User: The target is a DUF4926 domain-containing protein from a Gemmatimonadota bacterium.

Target sequence: MAARQPKSEKRVEIRMLFAEDGSYHAEVLSLPAAGLGDYVRLIDFLMEDESVLREAYIDVGRLCSAQVVEVNEAD

Starting minibinder: HKKYAYVEVEGNIKPLMPEEPDEEEYEERMAFISDIRETLRKNGIEAIIIFKDPNKGIIEIDFDKNVDAEKVKKIAEKIVKKWEKLLQ

Expert: Every structure and binding outcome here is predicted, and none is measured.

User: What does H1->K + R37->L + D62->Y do to the starting design?

Expert: This mutant is expected to be a weaker binder, so the start remains the template. Originally, binder R37 rests against target C64 and binder D62 against target R41, while H1 has no steady partner. The mutant cannot be placed reliably on the target, and no one edit can be blamed.

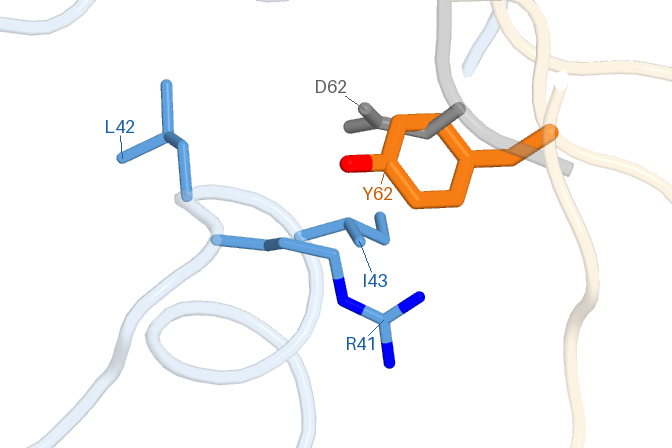
D62->Y near target R41, L42 and I43, with the old side chain gray, the new one orange and target residues blue. Dashes in these pictures mark polar contacts in a single prediction; the description keeps to bonds found in a majority of the models.

User: And I49->D?

Expert: It scores below the template, with no dependable binding mode. Binder I49, in the second strand, forms backbone hydrogen bonds with target C64 and A66. Aspartate has the same backbone groups but favors strands much less than isoleucine, so it may destabilize that pairing.

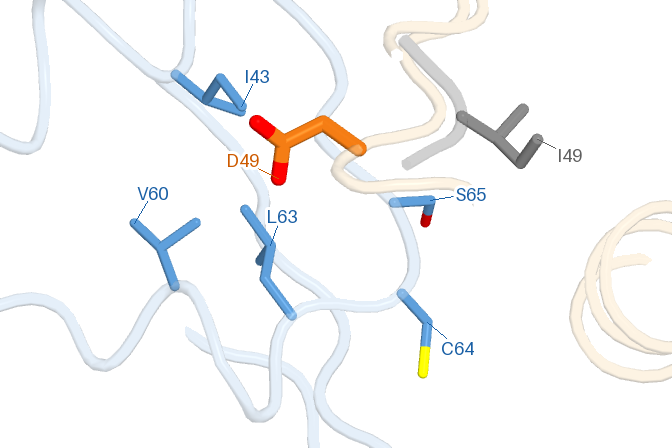
I49->D laid onto the earlier pose, beside target I43, V60, L63, C64 and S65.

User: What about E60->V, in the binder's third strand?

Expert: It comes out behind in the prediction and is dropped. Binder E60 only grazes target L42, yet with valine the complex becomes uncertain. So faint a contact does not explain the result.

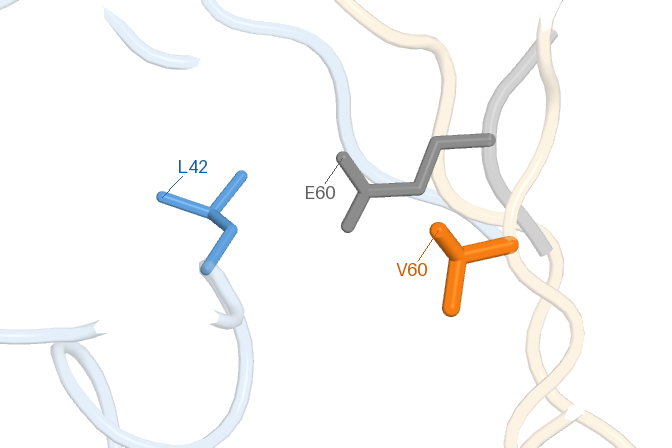
E60->V beside target L42.

User: How does Y4->A + Y26->F + F51->Q fare?

Expert: The mutant scores above the template and replaces it. Binder A4 gives up most of the tyrosine's packing on target R41. In the first helix, Y26 only brushed target Y24, whereas F26 sits against target A26. Binder Q51 keeps the backbone pairing with target A66 and V68 and adds a hydrogen bond to target Q67.

The pose also shifts: binder P15 and P18 meet target Q67 and V69 respectively, and binder K52 bonds to the backbone of target V40. The credit cannot be divided among the edits.

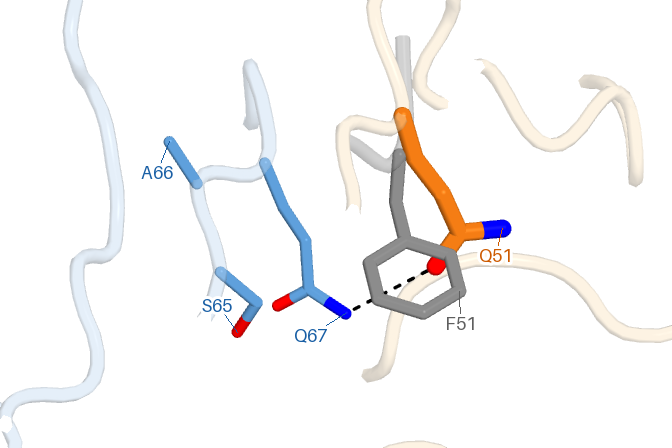
F51->Q with target S65, A66 and Q67.

User: What happens with M17->W?

Expert: This one is expected to be a stronger binder and becomes the template. In the shifted pose, binder loop residue M17 hardly reaches target R15 and V69. Tryptophan lies against target R15, L17 and Q67, and its backbone bonds to Q67. Binder I33 and I49 engage target S65, while the P15 and P18 contacts go. The broad ring plausibly covers surface that methionine left open.

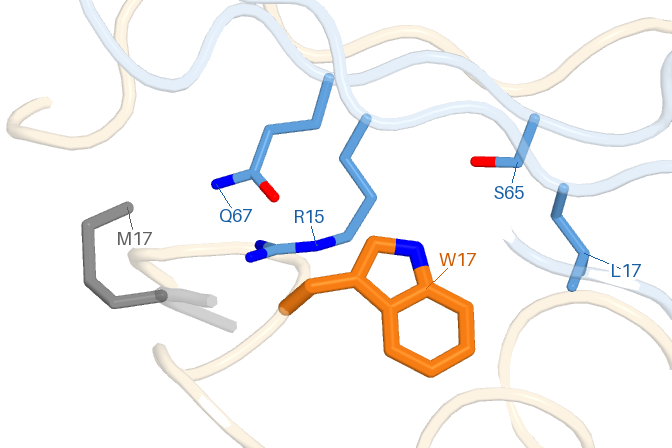
M17->W near target R15, L17, S65 and Q67, with the old binder laid onto the new pose.

User: And W17->F + Q51->D + E60->G?

Expert: That scores far below the template, and no reliable pose emerges. The edits shrink the binder ring covering target R15, L17 and Q67, put a charge in the strand paired with target A66 and V68, and place glycine in the third strand. Aspartate and glycine both tend to weaken sheets, though any of the edits could be responsible.

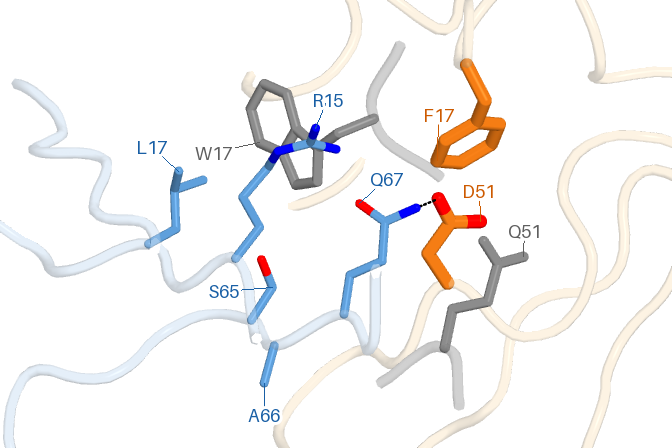
Q51->D and W17->F among target R15, L17, S65, A66 and Q67.

User: How about A5->G + W17->M + E19->K?

Expert: The prediction puts it ahead, making it the new template. Binder G5 retains alanine's backbone bond to target R41. The restored M17 loses tryptophan's packing on target L17 and Q67, but touches target R15 and makes backbone bonds to R15 and Q67. Binder K19 bonds to R15 through its backbone, where E19 barely reached. Binder I48 gains target S65, and binder F26 leaves target L17.

A better-seated loop may be the reason, but no edit is isolated. Tryptophan is evidently dispensable in this combination.

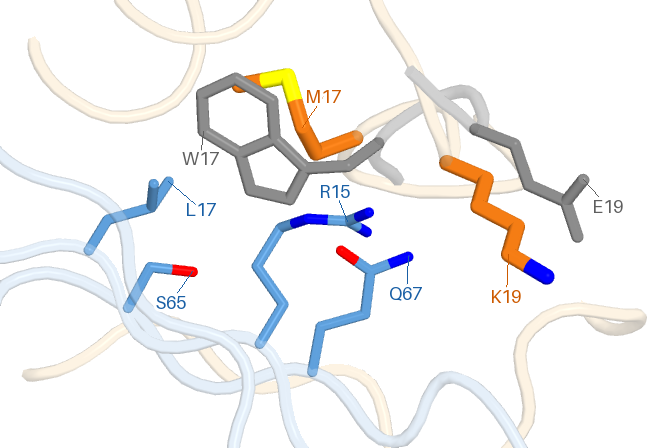
W17->M and E19->K near target R15, L17, S65 and Q67.

User: What does R29->Q do?

Expert: It is expected to be a stronger binder, and it is carried forward. Binder R29, in the first helix, has no lasting target contact, but Q29 hydrogen-bonds to target Q67. Binder P18 and Q51 gain bonds to Q67 too, while binder M17 releases target R15 and binder I49 loses its bond to target S65. A neutral amide can both donate and accept hydrogen bonds, which probably suits this polar cluster.

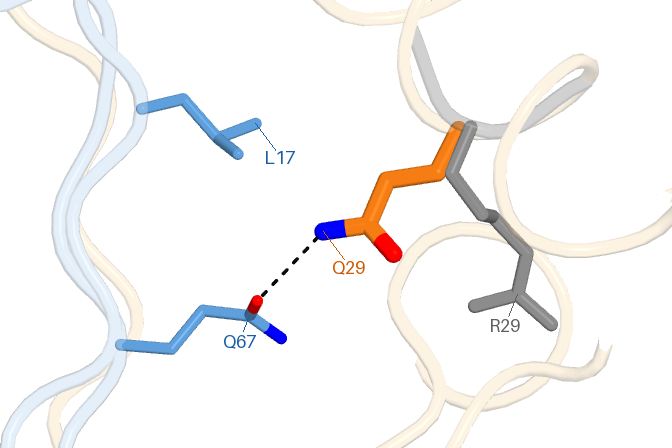
R29->Q with target L17 and Q67.

User: What comes of I48->N + I50->W + K65->Y?

Expert: It falls far behind in the prediction. Binder I48 nestles against target I43, L63 and S65, whereas asparagine only skims target L63 and C64. Binder W50 spreads beyond target L42 to I43, L63, S65 and A66, and binder position 65 has no steady contact either way.

The binder also loses hydrogen bonds from G5 to target R41, K19 to target R15 and S34 to target Y24. A polar residue on this greasy patch, a bulky ring, or both may unseat it.

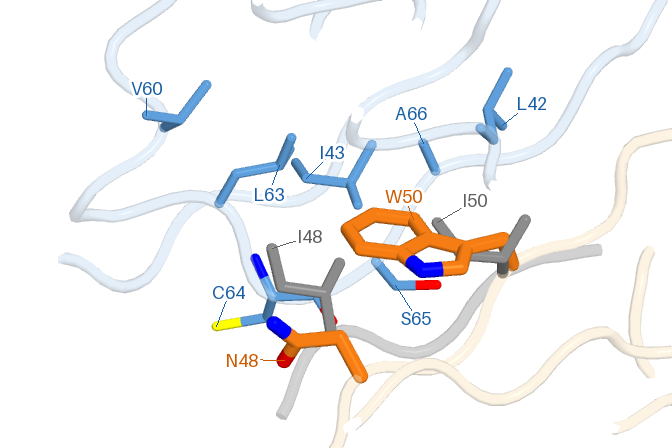
I50->W and I48->N against target L42, I43, V60, L63, C64, S65 and A66.

User: And F63->E?

Expert: The mutant scores below the template. The backbone of binder loop residue F63 bonds to target R41, which E63 scarcely touches. Binder D62 gains a salt bridge to that arginine, but binder G5 and Y6 lose their hold on it. The hydrophobic ring may help position the surrounding backbone.

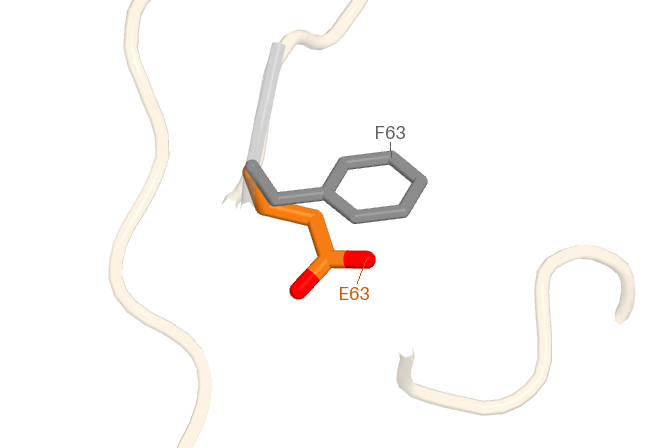
F63->E, with no target residue close enough to be drawn.

User: What about A4->R + P21->D + M30->Q?

Expert: A much weaker binder is expected. Binder R4 packs and forms a backbone bond with target R41, which alanine barely met, but brings like charges together. Binder D21 loses proline's faint touch on target R15, and binder Q30 loses methionine's packing on target Y24.

The backbone bonds from binder G5 to target R41 and from binder M17 and P18 to target Q67 also go, although binder D62 gains its salt bridge. Repulsion and lost hydrophobic packing are both plausible causes.

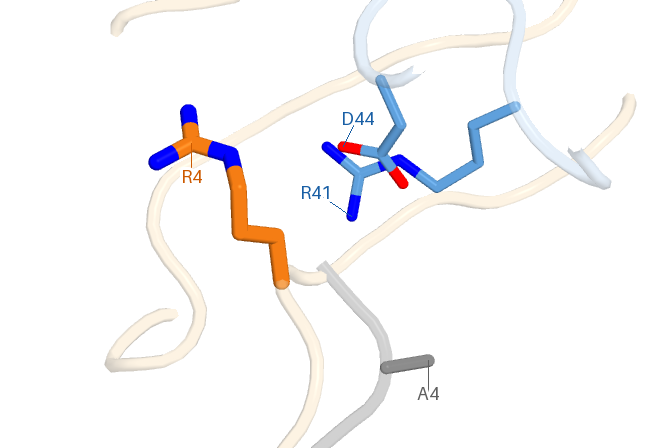
A4->R near target R41 and D44, with the old binder laid onto the new pose.

User: How does R37->I + Q51->N + F63->W compare?

Expert: It scores about level, and the template stays. Each new binder residue does its predecessor's job: I37 rests on target C64, N51 keeps the strand pairing and the bond to target Q67, and W63 keeps the backbone bond to target R41. Binder S34 gains packing on target Y24 and binder D64 a salt bridge to R41, perhaps offsetting the bonds to Q67 that binder P18 and Q29 lose.

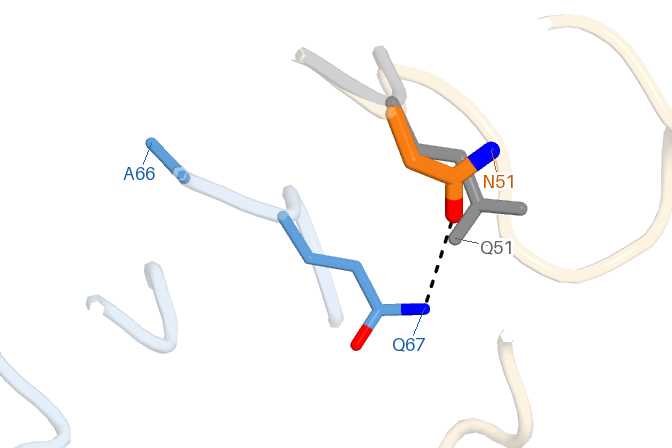
Q51->N beside target A66 and Q67.

User: What if Q51->F restores the starting residue?

Expert: The prediction is essentially unchanged, so Q51 stays. Phenylalanine cannot hydrogen-bond to target Q67, but still lies against it and preserves the backbone pairing with target A66 and V68. Binder P54 picks up target V68 as binder I48 leaves target S65. The glutamine's extra bond therefore seems optional in this template.

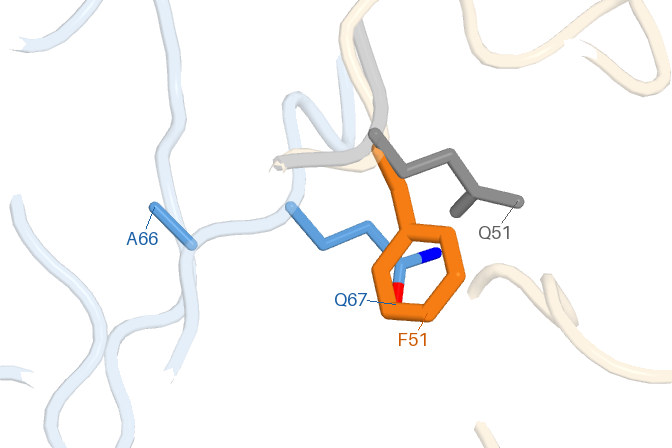
Q51->F beside target A66 and Q67.

User: And R37->P?

Expert: It comes out far behind in the prediction. Proline loses arginine's contact with target C64, and binder S34 and I48 lose their links to target Y24 and S65 respectively. New bonds from binder P18 and Q29 to target R15, and binder P54 touching target V68, do not compensate. Since isoleucine was tolerated here in combination, the likely problem is proline distorting the helix.

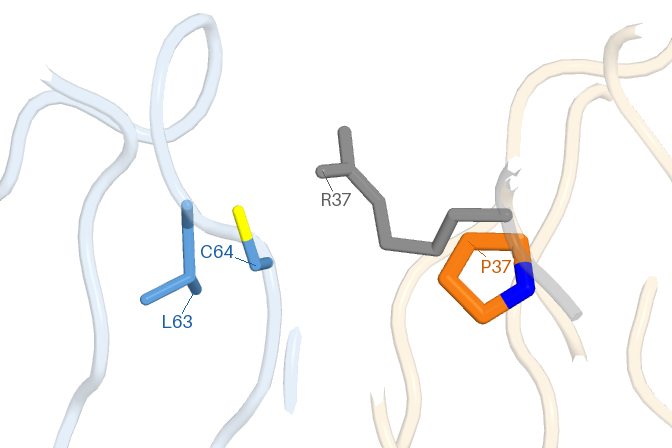
R37->P near target L63 and C64.

User: What does M30->F change?

Expert: It scores about the same as the template and is not kept. Binder M30 leans on target Y24, and phenylalanine reaches target L17 as well, but binder S34 loses its hydrogen bond to Y24. Either hydrophobic side chain appears to suit this spot.

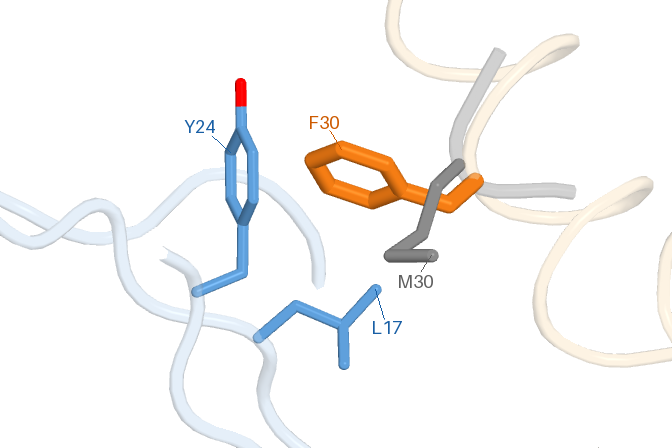
M30->F against target L17 and Y24.

User: How about M17->R + A47->E + K52->Y?

Expert: This mutant is expected to be a far weaker binder, and its placement is uncertain. In the template, binder M17 packs and bonds with target Q67, binder A47 grazes target C64, and binder K52 bonds to the backbone of target V40. Arginine might be repelled by nearby target R15, and tyrosine lacks lysine's flexible, charged tip, but the effects cannot be separated.

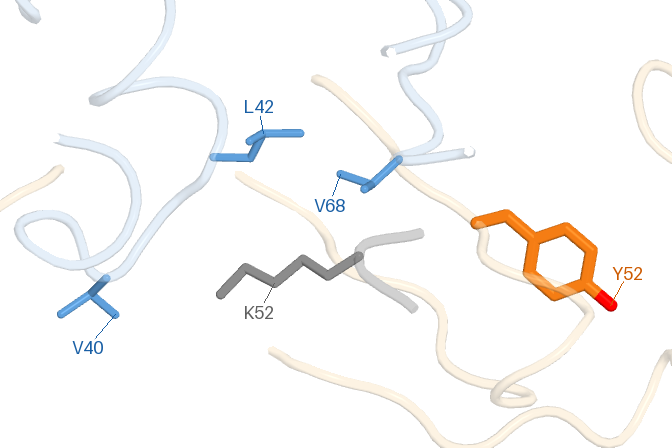
K52->Y laid onto the earlier pose, near target V40, L42 and V68.

User: And Q29->V?

Expert: It scores below the template. Valine cannot make binder Q29's hydrogen bond to target Q67 and finds no steady contact, while binder P18 switches its backbone bond from Q67 to target R15. With arginine also missing Q67, glutamine's length and amide seem well matched to this site.

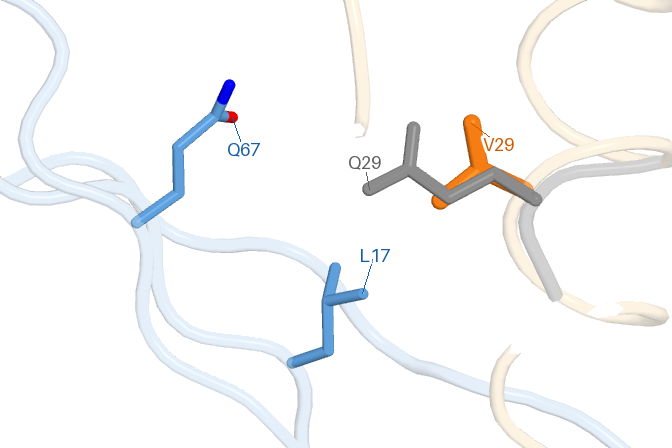
Q29->V with target L17 and Q67.

User: Which design is best overall, and what does this target want?

Expert: The best is the template left by R29->Q, which is expected to be a much stronger binder than the start and has a confidently predicted interface. It carries Y4->A + A5->G + E19->K + Y26->F + R29->Q + F51->Q.

Final sequence: HKKAGYVEVEGNIKPLMPKEPDEEEFEEQMAFISDIRETLRKNGIEAIIIQKDPNKGIIEIDFDKNVDAEKVKKIAEKIVKKWEKLLQ

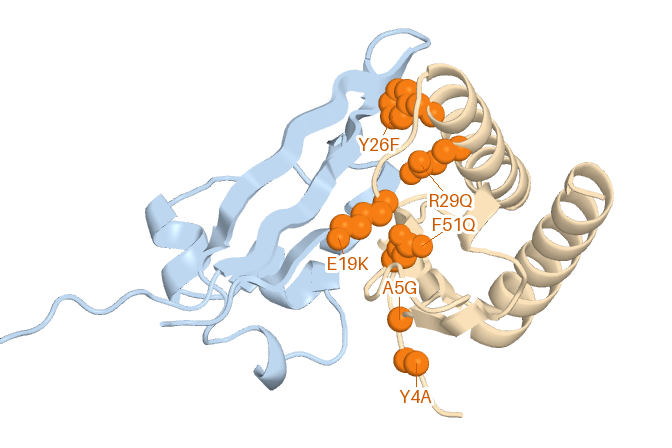
The whole final complex, with the target pale blue, the binder pale orange and side chains that differ from the start as orange spheres.

The predictions favor a binder strand whose positions 49 and 51 pair with the backbone of target C64, A66 and V68. Isoleucine suits 49, while 51 accepts an amide or phenylalanine. Binder I48 and I50 supply aliphatic packing on target L42, I43 and L63.

They also favor an unbroken helix, with hydrophobic side chains at 26 and 30 for target L17, A26 and Y24, and glutamine at 29 for target Q67. The backbone of binder loop 17 to 19 holds target Q67 and R15, while binder G5, Y6, K52 and an aromatic residue at 63 secure the region around target V40 and R41.

The single edits to avoid are aspartate at binder 49, proline at 37, glutamate at 63 and valine at 29 or 60. Less certainly, since they came in combinations, the predictions disfavor arginine at 4 or 17, polar residues at 30 or 48, and tryptophan at 50.